User: The target is the Asp23/Gls24 family envelope stress response protein from Exiguobacterium.

Target sequence: MPYENGMHSTEGDVNVSRHVVEMIAAVAVKETKHVSFTQEDTKLSERALMKHVKVDESDEGITINLSLYIAYGQSIIKTVTAVQERITQDMDTMLAMTPRSVNVKVVGIQL

Starting nanobody, numbered sequentially: QVQLQESGGGLVQAGGSLRLSCAASGNLANIILVGWYRQAPGKEREFVAAISNGGGALYADSVKGRFTISRDNAKNTVYLQMNSLKPEDTAVYYCASGDLDYWGQGTQVTVSS

All structures and binding effects here are computed, not measured.

The binder's Leu58, in CDR2, rests against target Asp90 and Met94. What is the net effect of L58Q?

Advisor: A large predicted loss in binding. No reliable pose emerges, but the likely problem is polar glutamine replacing a hydrophobic partner for the methionine.

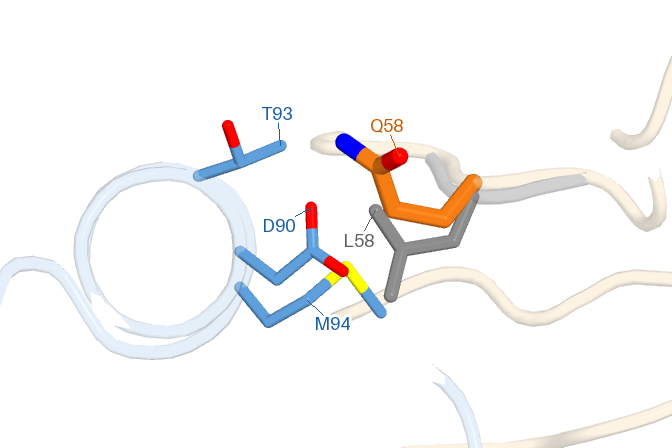
L58Q laid onto the earlier pose, with the old side chain gray, the new one orange and target Asp90, Thr93 and Met94 blue. Dashes in these pictures mark polar contacts in a single prediction; the discussion ignores those that don't recur across predictions.

User: CDR3's Asp99 grazes target Ser17, His19, Val20, Arg47 and Met50. Characterise the outcome of D99Y.

Advisor: Severely impaired binding is predicted. This design has no dependable pose either; the ring may be too bulky, or the lost charge may matter.

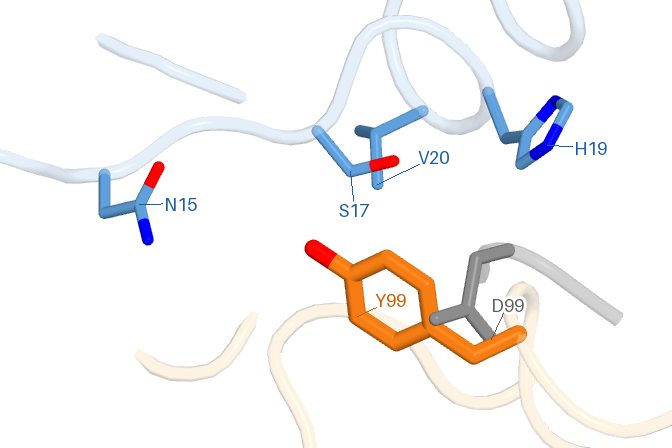
D99Y beside target Ser17, His19 and Val20.

User: CDR3's Gly98 hardly reaches target His19, Val20 and Met23. Is G98E bad news?

Advisor: No, predicted binding rises, and this design becomes the template for further edits. Glu98 and binder Ile32 now pack against target Val20. Binder Asp99 gains a hydrogen bond to target His19, and binder Asp61 a salt bridge to target Arg86. The added side chain probably fills space that glycine leaves empty.

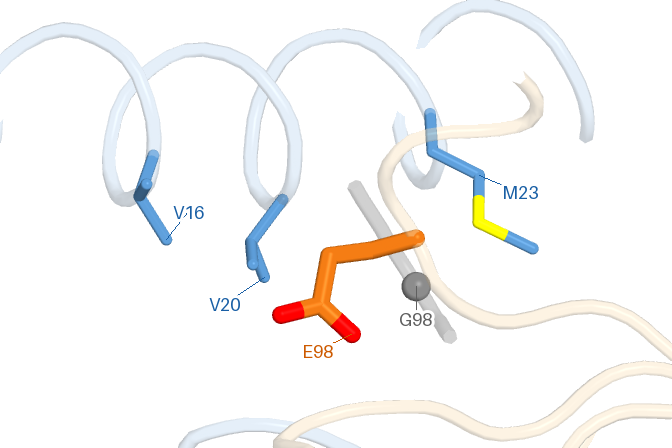
G98E beside target Val16, Val20 and Met23.

User: In this template, Leu58 contacts target Asp90, Thr93 and Met94. Any penalty from L58R?

Advisor: Yes, a heavy predicted penalty. Arg58 forms a salt bridge with Asp90 and still meets Met94, but loses Thr93 and approaches target Arg86. Binder Ser52 also stops packing against Met94. Charge repulsion and a poorer hydrophobic fit plausibly outweigh the new bridge.

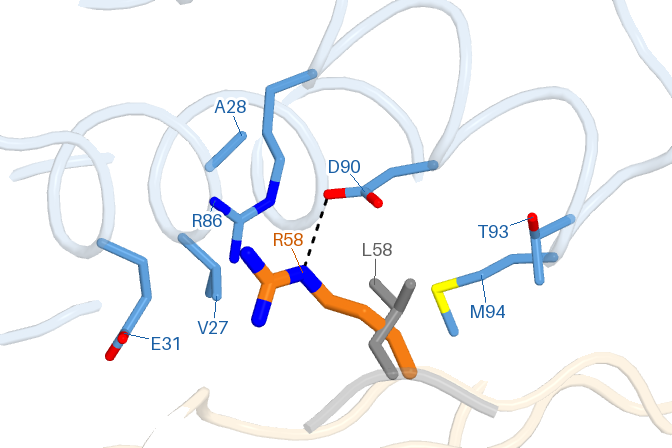
L58R among target Arg86, Asp90, Thr93 and Met94.

User: CDR2's Gly56 skims target Thr93 and Met94. What is the net effect of G56H?

Advisor: A large loss in modelled binding. His56 gains packing against Thr93, so contacts don't explain it. The loop may need glycine's backbone freedom.

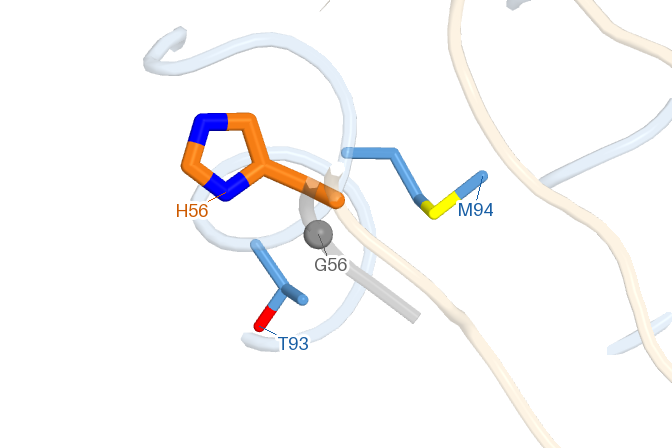
G56H near target Thr93 and Met94.

User: CDR2's Ile51 only brushes target Met94. How would you characterise I51V?

Advisor: Predicted binding is essentially unchanged, and the template keeps Ile51. Valine makes the same marginal contact and probably serves the fold equally well.

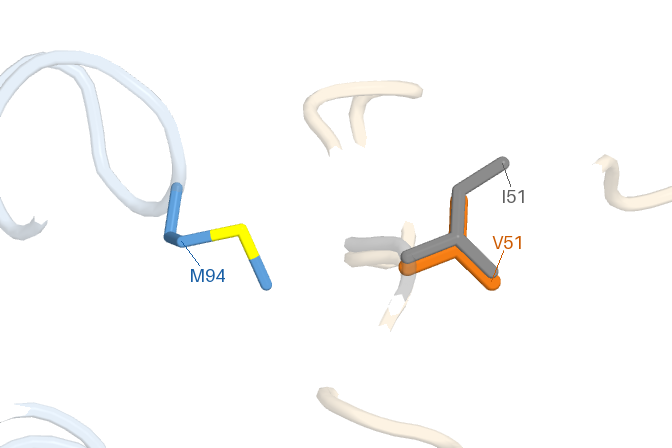
I51V near target Met94.

User: Back to binder Leu58, against target Asp90, Thr93 and Met94. Is L58I bad news?

Advisor: No, computed binding improves, and the edit joins G98E in the template. Ile58 keeps all three partners, binder Phe47 gains packing against target Met23, and binder Tyr59 makes a backbone hydrogen bond to target Arg86. Branching closer to the backbone may seat these neighbours better while keeping the site hydrophobic.

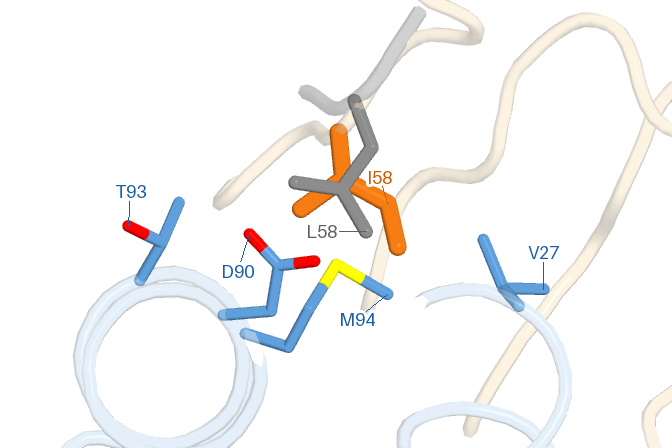
L58I beside target Asp90, Thr93 and Met94.

User: CDR2's Ala50 lightly touches target Met94. Any penalty from A50V?

Advisor: Yes, a predicted penalty. Val50 packs against target Met23 and Met94, but the contacts just gained by binder Phe47 and Tyr59 disappear. The extra bulk seems to displace Phe47 from Met23.

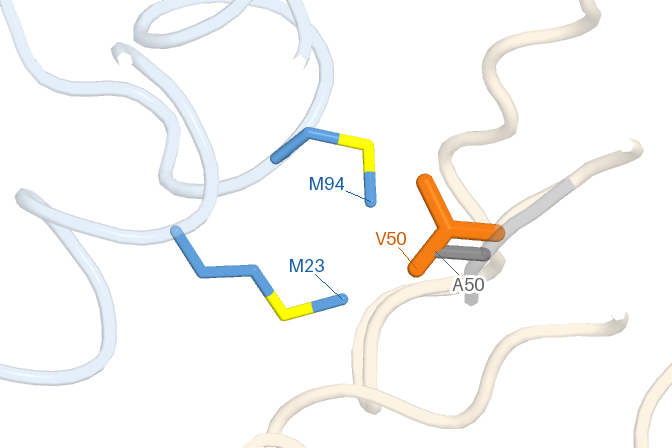
A50V beside target Met23 and Met94.

User: Given binder Ile51's faint contact with target Met94, what is the net effect of I51P?

Advisor: A steep predicted loss. No trustworthy pose emerges. Proline restricts the backbone and removes its amide hydrogen, which may distort the strand supporting CDR2.

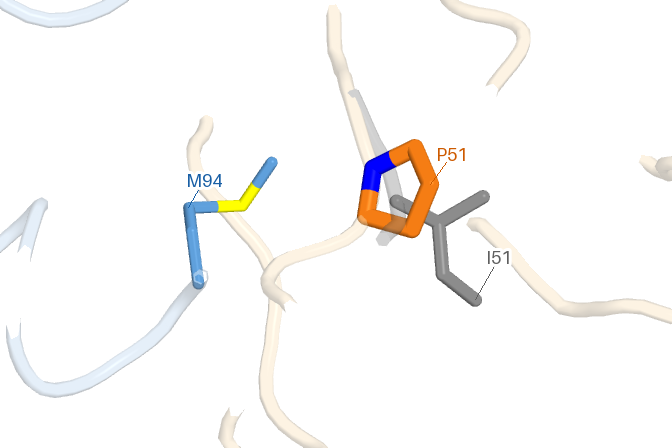
I51P laid onto the earlier pose, near target Met94.

User: Binder Glu98 leans on target Val20. Characterise the outcome of E98L.

Advisor: Modelled binding is about the same, so Glu98 stays. Leu98 packs against target Met23 instead, while other contacts come and go. This suggests that occupying the space matters more than carrying a negative charge.

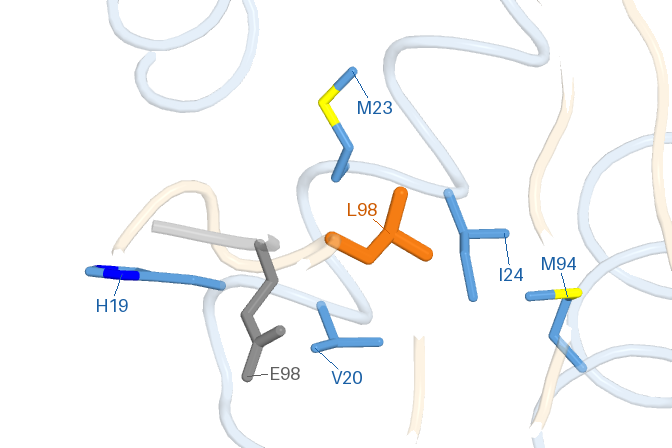
E98L among target His19, Val20 and Met23.

User: Binder Ala50 still only grazes target Met94. Is A50W bad news?

Advisor: Yes, predicted binding suffers. Trp50 meets target Met23, and binder Phe47 trades that residue for target Glu31, as it does with valine. Both designs hint that larger residues here compete with Phe47.

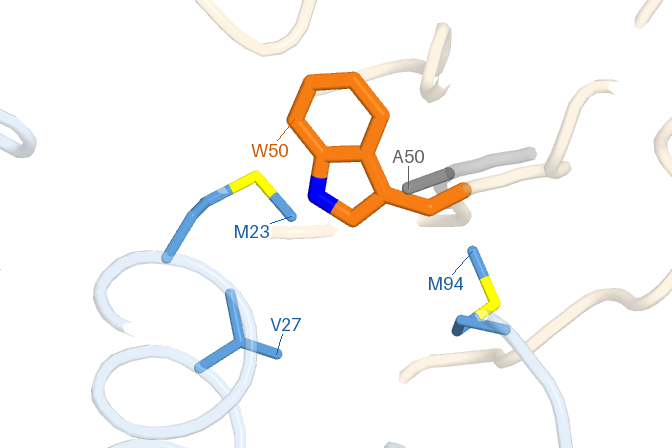
A50W among target Met23, Val27 and Met94.

User: CDR2's Ser52 sits against target Met94 and hydrogen-bonds to its backbone. Any penalty from S52R?

Advisor: Yes, binding is expected to weaken. Arg52 retains both interactions, so contacts leave this unexplained. Confining a long, charged side chain may carry a cost.

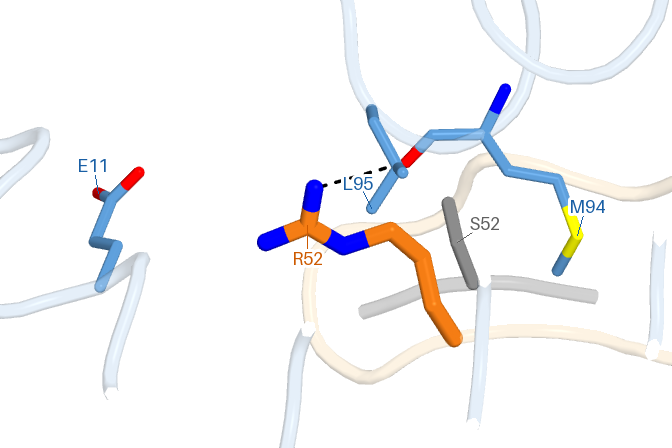
S52R near target Glu11, Met94 and Leu95.

User: CDR3's Leu100 lies against target Glu46 and Met50. What is the net effect of L100S?

Advisor: A large computed loss. Ser100 merely brushes target Arg47, and the binder's framework residues Arg45 and Trp103 lose their hold on Glu46, including a salt bridge. Leucine's nonpolar bulk probably anchors this whole patch.

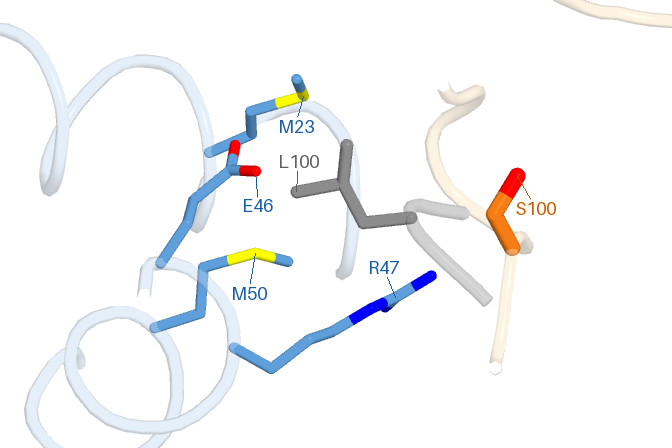
L100S among target Glu46, Arg47 and Met50.

User: CDR2's Ala57 scarcely meets target Thr93 and Met94. How would you characterise A57L?

Advisor: Predicted binding is badly impaired. Leu57 engages those residues no better, while binder Glu44 shifts from target Lys43 to Thr42. These small changes offer no clear explanation.

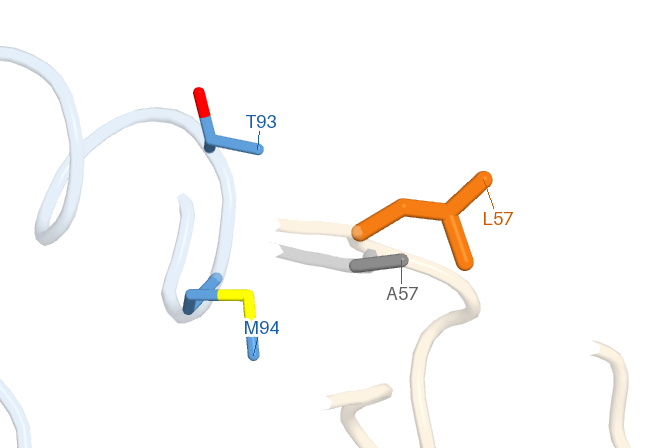
A57L near target Thr93 and Met94.

User: CDR1's Leu33 nestles against target Val20, Met23 and Met94. Is L33V bad news?

Advisor: No, predicted binding rises, and the template takes the edit. Val33 keeps all three partners, although binder Phe47 loses Met23, so that contact appears dispensable. The shorter side chain may fit this hydrophobic patch more comfortably, but contacts alone don't show why.

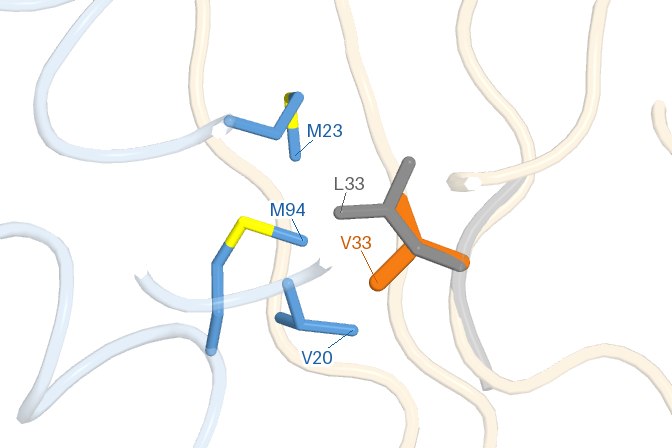
L33V among target Val20, Met23 and Met94.

User: Binder Leu100 still contacts target Glu46 and Met50. Any penalty from L100V?

Advisor: None predicted, and no bonus either, so Leu100 stays. Val100 keeps both partners and adds target Arg47, while binder Asp99 loses its hydrogen bonds to target His19 and Arg47. Valine seems hydrophobic enough to hold the patch, with gains and losses cancelling.

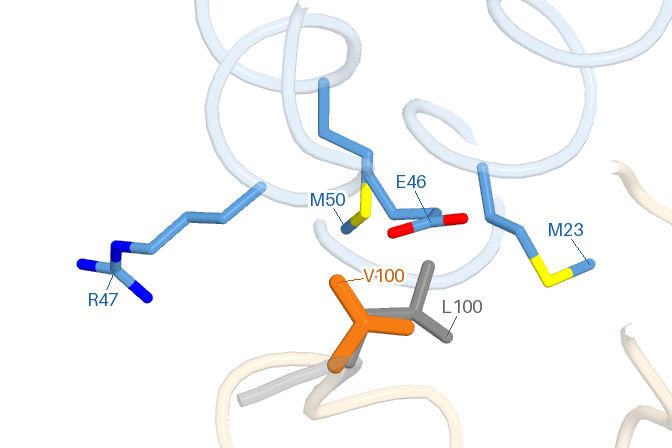
L100V among target Glu46, Arg47 and Met50.

User: Which design is best overall, and what does this target want?

Advisor: The best design carries L33V, L58I and G98E. It is predicted to bind far better than the start, with a confidently modelled interface.

Its sequence: QVQLQESGGGLVQAGGSLRLSCAASGNLANIIVVGWYRQAPGKEREFVAAISNGGGAIYADSVKGRFTISRDNAKNTVYLQMNSLKPEDTAVYYCASEDLDYWGQGTQVTVSS

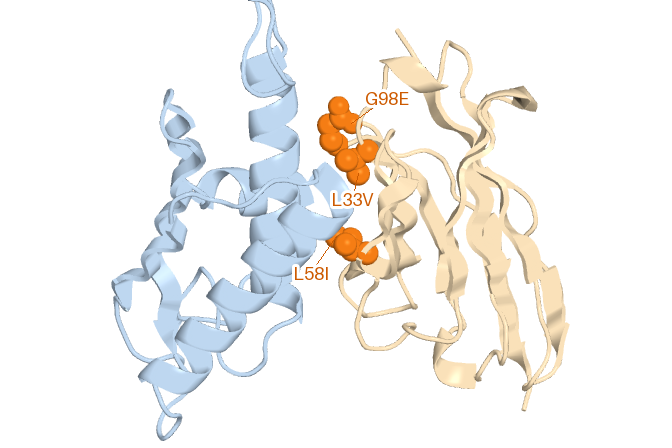
The final complex, with the target pale blue, the binder pale orange and the L33V, L58I and G98E side chains as orange spheres.

The predictions favor compact hydrophobic side chains against the target's helices: binder Val33 on target Val20, Met23 and Met94; binder Ile58 on target Asp90, Thr93 and Met94; and leucine or valine at binder position 100 on target Glu46 and Met50. At binder position 98, they favor glutamate or leucine over glycine.

Polar contacts surround this core. Binder Ser52 bonds to the backbone of target Met94 and binder Asp99 to target His19, while binder Arg45, Asp61 and Asp101 pair with target Glu46, Arg86 and Arg47, though no edit tests those salt bridges directly.

Within the binder, the predictions favor keeping positions 50, 52, 56 and 57 small, and isoleucine or valine at 51. They argue against polar or charged residues at 58, serine at 100, tyrosine at 99 and proline at 51.